# Reading a minibinder interface through its mutations

The target is a response regulator receiver domain-containing protein from Alphaproteobacteria.

Target sequence: MASDQKGDGALAKRVLLIEDEPNIIEALSFILSRAGYTVHTHEDGTTAMDKIRNQRPDMILLDVMLPGRSGFDILRDLRADPGTSDLPVMMLTARGQAKDRALAEALGADQFMTKPFANDEVCAQVRAMIGA

Starting minibinder: QSEAYRRVERRALERAKELNRQSPKDVGYFVFFEREKDKDGRREEFITIYKRDPNGEYEEVKKELVSRQ

Co-folded model of the target and the binder:
Amino acid sequence: MASDQKGDGALAKRVLLIEDEPNIIEALSFILSRAGYTVHTHEDGTTAMDKIRNQRPDMILLDVMLPGRSGFDILRDLRADPGTSDLPVMMLTARGQAKDRALAEALGADQFMTKPFANDEVCAQVRAMIGA
Amino acid sequence: QSEAYRRVERRALERAKELNRQSPKDVGYFVFFEREKDKDGRREEFITIYKRDPNGEYEEVKKELVSRQ
């Protein structure tokens, strides 16, 4: 009989992925679900804050590039709202330019990850932020 | 990322998009970047197309090497 660490009184941690690119949604959902996380997704940046407040995730993966509204704008709103200001946030970007990292840090992101995402890197960073 | 990586990734994404266009809504094809080691300990990087079936099960469709050490 093998002990299940998830069964020791802990529920699976919940990750909300805010991303509109279908391939990235599928790939990250695949990786994180296999790692034991519960993954919910949201594509519409204009309704992202409502989704965050209703779902109350343990962390957010937030793409910088969303139609209509940048992930930086959403991060700013997250940090300004007392109900969400403490949520762990990892920003996702296609480029790792120093200016984008600096802006993410200034706005209060907890981590910053550059596409493409390798399986070991994604799981390691999420684990570091919210545990298994 | 290398020019070879970008070329292989672009081709795989286009193929996954075509497969998705031809598939029911409860089937999804997607591309994933993987790092592995071969039997000699060399680092290998792959672009892999996966299929998610209607039951939520995953199947490797095509795996293409993009770099070795």

Every structure here, and every gain, loss or tie in binding, is computed rather than measured.

## G28R

Problem: Is G28R an upgrade over the starting design for predicted binding?

Solution: Yes, it is predicted to be a large upgrade. Binder G28, on the first strand, only grazes target E26, whereas arginine packs against it. A long, positive side chain plausibly suits this acidic neighbour. Further along the strand, binder F33 gains a backbone-to-backbone hydrogen bond with target N119, while binder F32 loses its contact with that residue. G28R is carried forward.

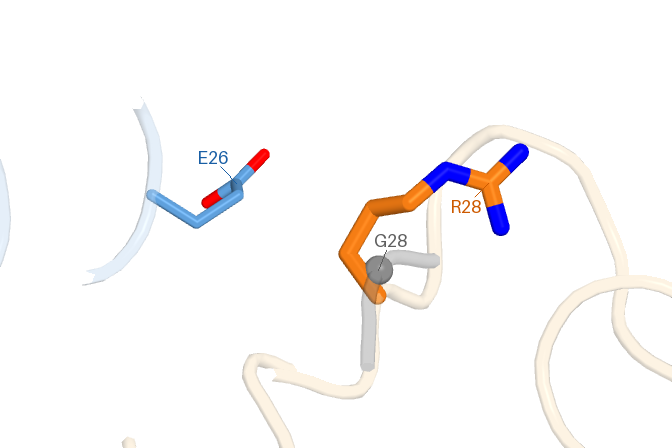
G28R beside target E26, with the old side chain in gray, the new one in orange and the target in blue. Each close-up shows one of several predicted models, with close polar atoms joined by dashes; some don't hold up in repeat predictions, and the text doesn't count them.

## F33Y

Problem: Would the F33Y mutant be a stronger or a weaker candidate for binding the target?

Solution: Neither; it is predicted to be about equal to the best design so far. Binder F33 rests against target A118. Tyrosine keeps that contact and the backbone bond to target N119, and also reaches target P116 and F117. Touching more of the target brings no clear benefit here, and phenylalanine stays.

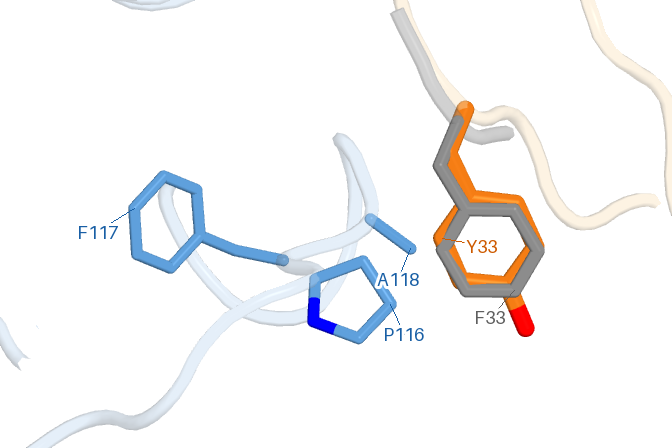
F33Y with target P116, F117 and A118.

## E34R/Y58L

Problem: What's the likely effect of E34R/Y58L?

Solution: A large loss in predicted binding. Beforehand, binder E34 only brushes target N119, and binder Y58, on the third strand, lies against target F30. The mutant cannot be placed reliably on the target, so its contacts are unknown. The charge reversal, the loss of the ring or both could be responsible, and neither mutation is kept.

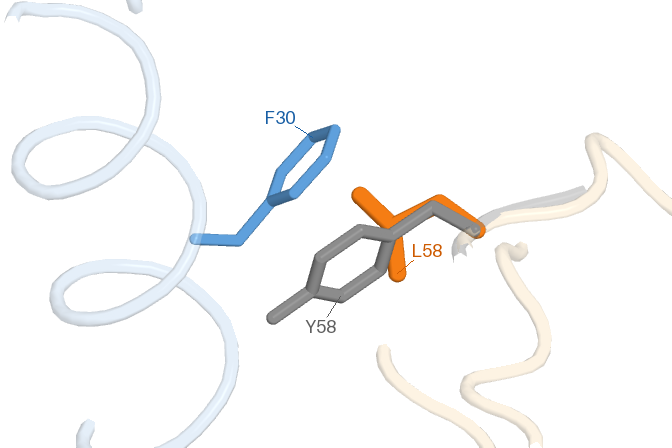
Y58L near target F30, with the mutant laid onto the earlier design's pose.

## Y58A

Problem: For binding to the target, is Y58A an upgrade or a downgrade?

Solution: A predicted downgrade. Alanine still touches target F30, but a methyl group offers much less surface than a tyrosine ring. Contacts also shift elsewhere. Binder F32 picks up target A27 and N119, and binder F33 picks up target F117 but loses its backbone bond to N119. Binder R35 loses both its packing against target A118 and its salt bridge with target D120. The new packing apparently fails to cover these losses, and Y58 stays.

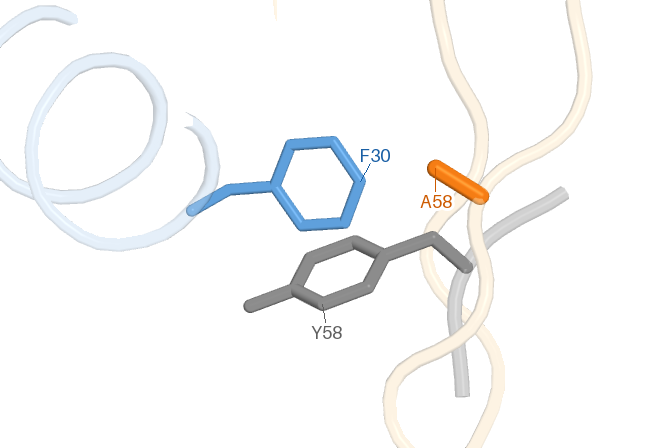
Y58A next to target F30.

## F32Y/R52L

Problem: Is F32Y/R52L an upgrade over the best design so far?

Solution: No, it is computed to be a steep downgrade. Binder F32 sits against the hydrophobic target residues F30 and I31, and binder R52, on the second strand, forms a salt bridge with target E26. No trustworthy arrangement emerges for the mutant. Leucine cannot make that salt bridge, and tyrosine brings a hydroxyl to a greasy patch, so either could hurt. Both are dropped.

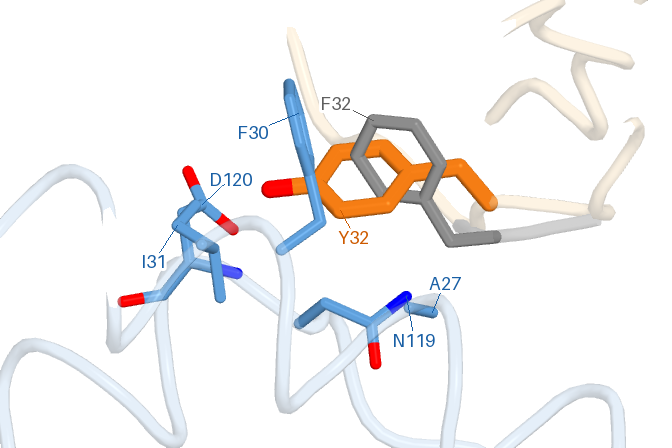
F32Y among target A27, F30, I31, N119 and D120.

## Y5I/R52Y

Problem: Would Y5I/R52Y make a stronger or a weaker candidate?

Solution: Much weaker, according to the prediction. In the best design so far, binder Y5 reaches from the helix to target P116, while binder R52 pairs with target E26. How the mutant would sit is uncertain. Removing the charge at binder position 52 again accompanies a large loss, which suggests that the salt bridge matters, though neither mutant isolates it. The pair is set aside.

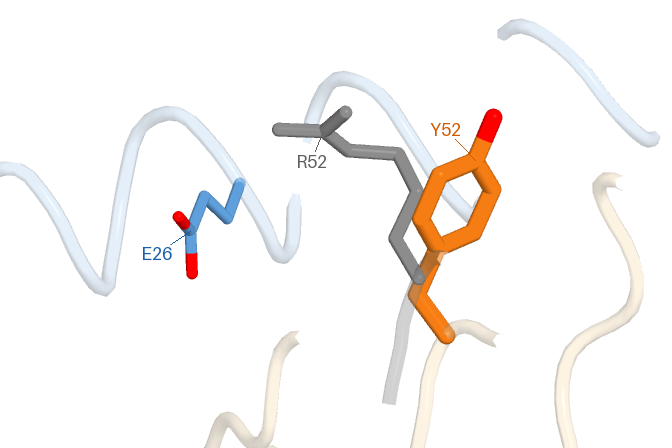
R52Y beside target E26.

## A4K/F33W

Problem: What is A4K/F33W likely to do?

Solution: It gives a gain in predicted binding. Binder position 4, in the helix, makes no lasting target contact as either alanine or lysine. At binder position 33, tryptophan keeps the contact with target A118 and the backbone bond to N119, and extends over target P116 and F117. Binder F32 regains target N119, while binder R35 gives up a salt bridge with target E121.

The broad indole ring may cover this target loop better. However, tyrosine reaches the same residues without a gain, and an effect of A4K cannot be excluded. Both mutations are carried forward.

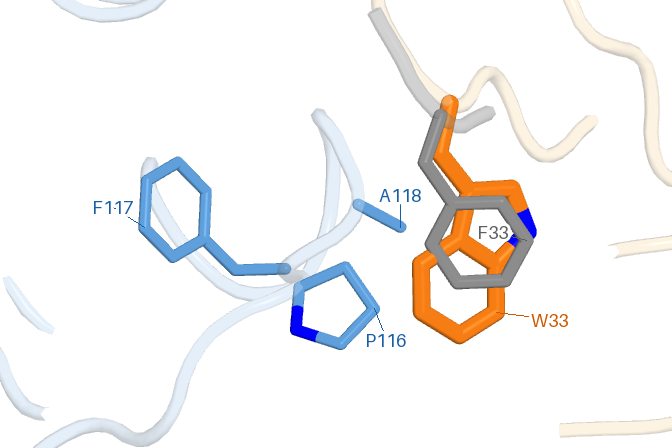
F33W with target P116, F117 and A118.

## R35K

Problem: Is the R35K mutant an upgrade or a downgrade for binding?

Solution: A large predicted downgrade. Binder R35 packs against target A118 and D120, forms a salt bridge with D120 and has a backbone hydrogen bond with target N119. Lysine keeps only the A118 contact and pairs with target E121 instead, while binder F32 adds a contact with target A27. Positive charge alone seems insufficient: arginine's reach and flat guanidinium group probably fit this spot in a way lysine cannot. R35 stays.

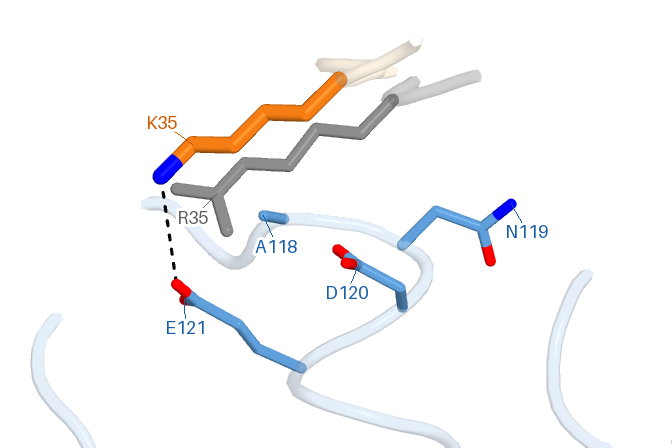
R35K with target A118, N119, D120 and E121.

## R28E/E34D

Problem: Does R28E/E34D improve on the best design so far?

Solution: No, predicted binding falls sharply. Before the change, binder R28 lies against target E26, and binder E34 forms a salt bridge with target R34. The mutant has no dependable placement. Glutamate would set one negative charge beside another, and the shorter aspartate might struggle to reach the target's arginine, but the two effects cannot be separated. Neither mutation is kept.

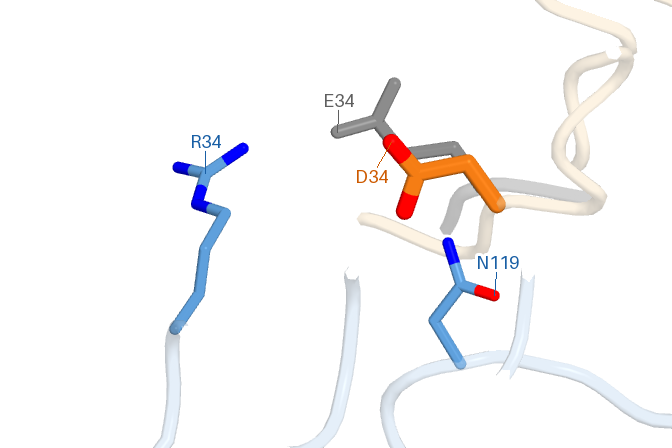
E34D with target R34 and N119.

## F30V/F32W

Problem: Would F30V/F32W be a stronger or a weaker candidate for binding?

Solution: Far weaker, the modelling suggests. Binder F30 covers E26, A27 and F30 on a target helix, and binder F32 meets target F30, I31 and N119. With one side chain shrunk and the other enlarged, the complex cannot be modelled with confidence. Valine may leave a gap, tryptophan may crowd its neighbours, or both may happen. The pair is discarded.

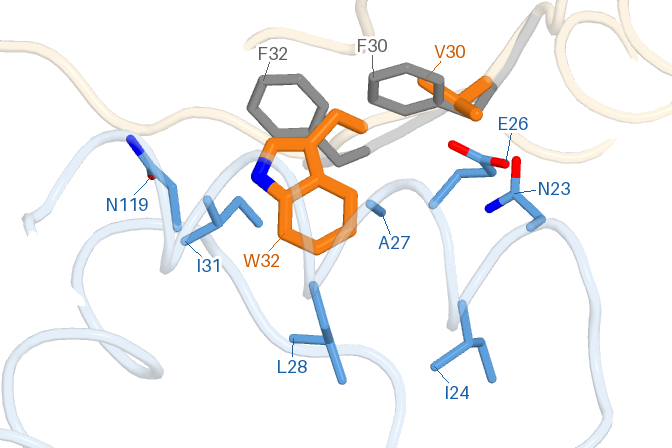
F30V/F32W laid onto the earlier design's pose, near target residues including N23, E26, A27, I31 and N119.

## F32Y/Y58V

Problem: For binding to the target, is F32Y/Y58V an upgrade or a downgrade?

Solution: A large downgrade in the prediction. Binder Y32 keeps target I31 and N119, adds target A27 and forms a hydrogen bond to the N119 backbone, but it loses target F30. Binder V58 still touches that ring, and binder R35 gains a salt bridge with target E121. New polar contacts clearly do not guarantee a better result. Thinner packing around target F30, or the cost of burying a hydroxyl, may outweigh them. Neither mutation is adopted.

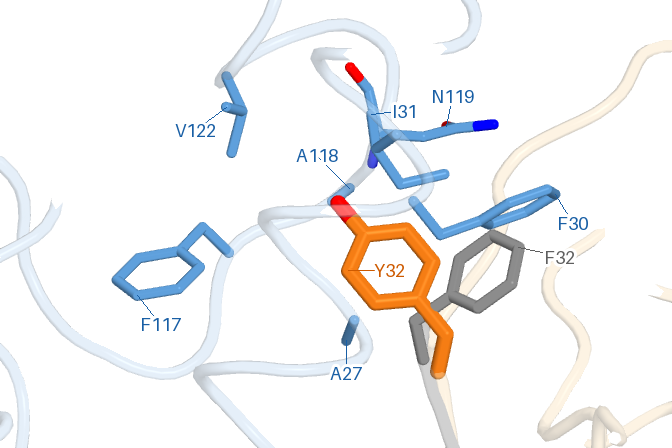
F32Y among target A27, F30, I31, F117, A118, N119 and V122.

## Y58I

Problem: Is Y58I an upgrade over the best design so far?

Solution: No, it is a severe predicted downgrade. Binder Y58 leans on target F30, and with isoleucine there the binder finds no convincing position. Isoleucine is hydrophobic too, so its branched shape may be a poor substitute for a flat ring in this particular design, though there are no reliable new contacts to confirm that. Y58 stays.

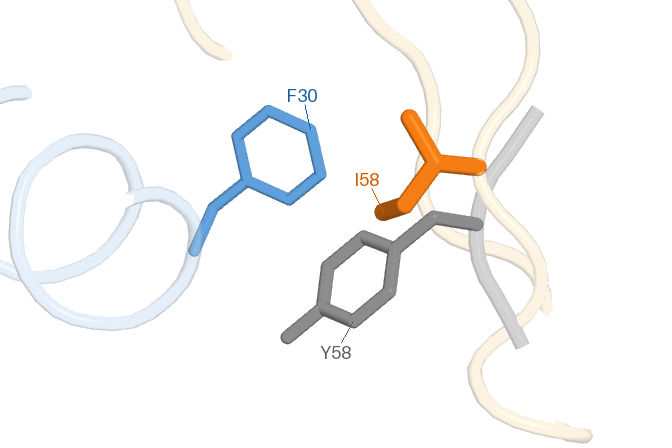
Y58I next to target F30.

## W33F/Y58W

Problem: What outcome is likely for W33F/Y58W?

Solution: A large loss in computed binding. Binder W33 spans target P116, F117 and A118, and binder Y58 meets target F30; the mutant's contacts cannot be read with confidence. Earlier designs sit on the target with phenylalanine at binder position 33, which casts suspicion on the bulky W58 without proving the case. Both mutations are left behind.

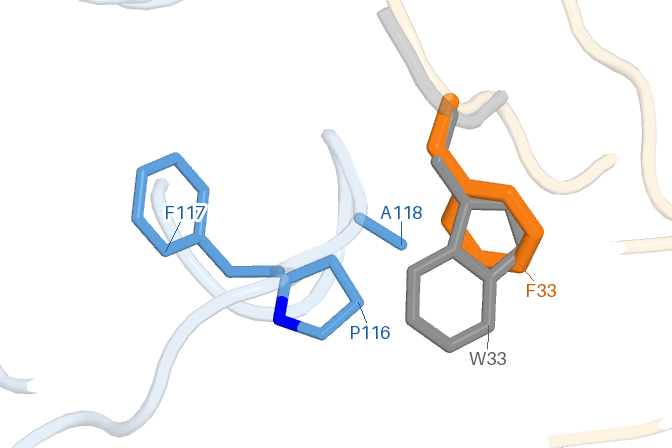
W33F with target P116, F117 and A118, the mutant overlaid on the earlier design's pose.

## Y5F/F32V

Problem: Would the Y5F/F32V mutant be a stronger or a weaker candidate?

Solution: Stronger, by the prediction. Binder F5 rests on target P116 just as tyrosine does, so that contact needs no hydroxyl. Binder V32 keeps target F30 and I31 and trades target N119 for A27. Valine is well suited to strands, and its compact side chain may settle more easily against the target helix. The credit belongs to the pair, and both mutations are carried forward.

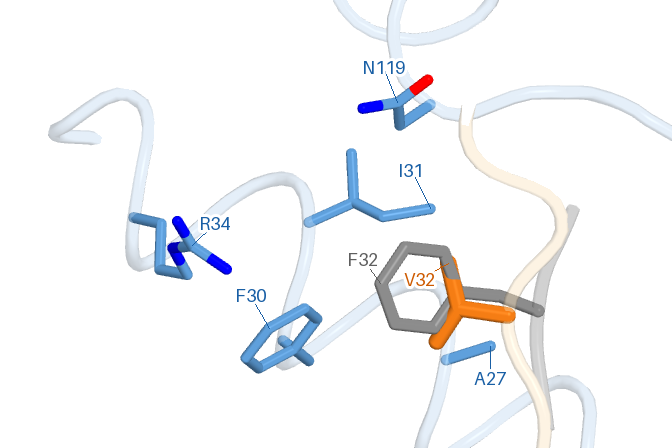
F32V among target A27, F30, I31, R34 and N119.

## F5Y/W33Y

Problem: What's the likely effect of F5Y/W33Y?

Solution: No real change in predicted binding. Binder Y5 keeps the contact with target P116. Binder Y33, like tryptophan, covers target P116, F117 and A118 and holds the backbone bond to target N119. Both positions seem to accept more than one aromatic side chain, although opposing effects could be cancelling. The design keeps F5 and W33.

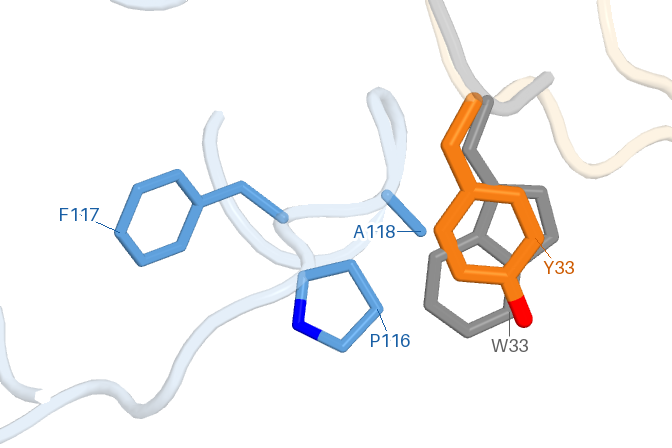
W33Y with target P116, F117 and A118.

## R28E/F30I

Problem: Is R28E/F30I an upgrade or a downgrade for binding?

Solution: A large computed downgrade. Binder E28 still touches target E26, but now two negative charges sit close together. Binder I30 keeps target E26 and F30 but loses target A27, as does binder V32. Charge repulsion would fit both mutants containing R28E, yet looser packing on the target helix could also explain this one. Neither mutation is kept.

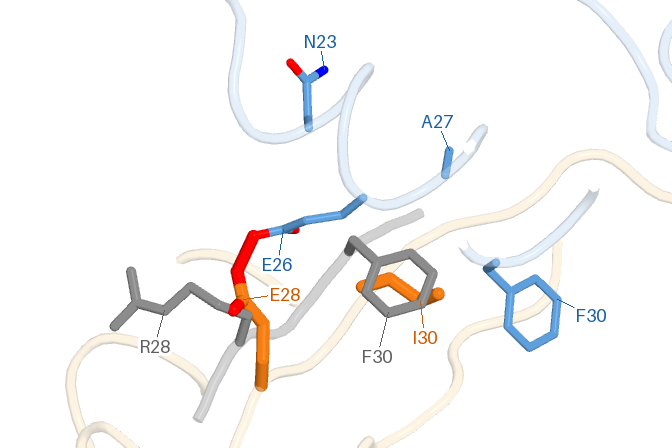
R28E/F30I with target N23, E26, A27 and F30.

## Y58V

Problem: Is Y58V an upgrade over the best design so far?

Solution: No, it is predicted to be a sideways move. Valine maintains the contact with target F30, although binder V32 slips off that ring. Compare the losses with Y58A, Y58I and F32Y/Y58V, all made in designs without Y5F/F32V. What binder position 58 tolerates may depend on the rest of the interface, but the contacts do not explain the difference. Y58 stays.

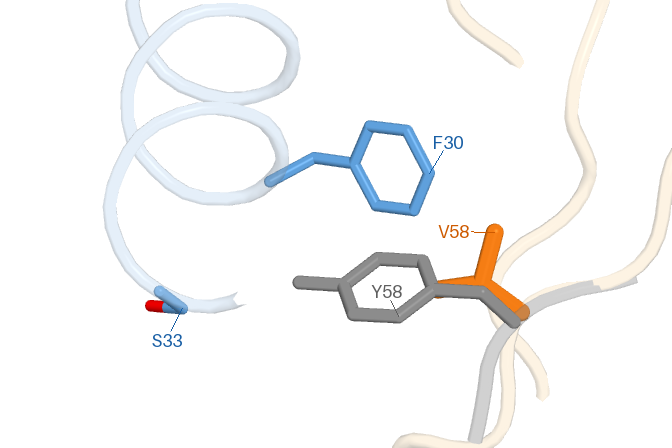
Y58V with target F30 and S33.

## What this target wants from a binder

The best design overall carries A4K/Y5F/G28R/F32V/F33W. It is predicted to bind far better than the start, and its interface is modelled with confidence.

Final minibinder: QSEKFRRVERRALERAKELNRQSPKDVRYFVVWEREKDKDGRREEFITIYKRDPNGEYEEVKKELVSRQ

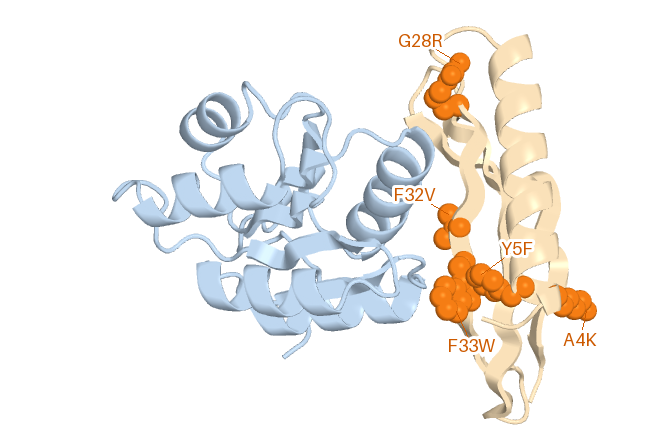
The whole final complex, with the target in pale blue, the binder in pale orange and the side chains that differ from the start as orange spheres.

The binder's first strand carries most of the interface. Against target A27, F30 and I31, the predictions favor hydrophobic side chains: phenylalanine at binder position 30 and valine at 32, with binder Y50 and Y58 also gathered around target F30. Along the target loop from P116 to A118, they favor aromatic rings at binder positions 5 and 33, with some latitude in which ring. Backbone hydrogen bonds join binder V31 to target N23 and binder W33 to target N119.

Near the target's acidic residues, the predictions favor arginine: binder R28 and R52 at target E26, and binder R35 at target D120. Single mutations support R28 and R35, while the case for R52 rests on paired changes.

The predictions disfavor lysine at binder position 35. On the less direct evidence of double mutants, they also disfavor an acid at 28, a smaller branched residue at 30, tyrosine or tryptophan at 32, and replacing binder E34. At binder position 58 they favor keeping tyrosine, which valine matches only in the design that carries Y5F/F32V.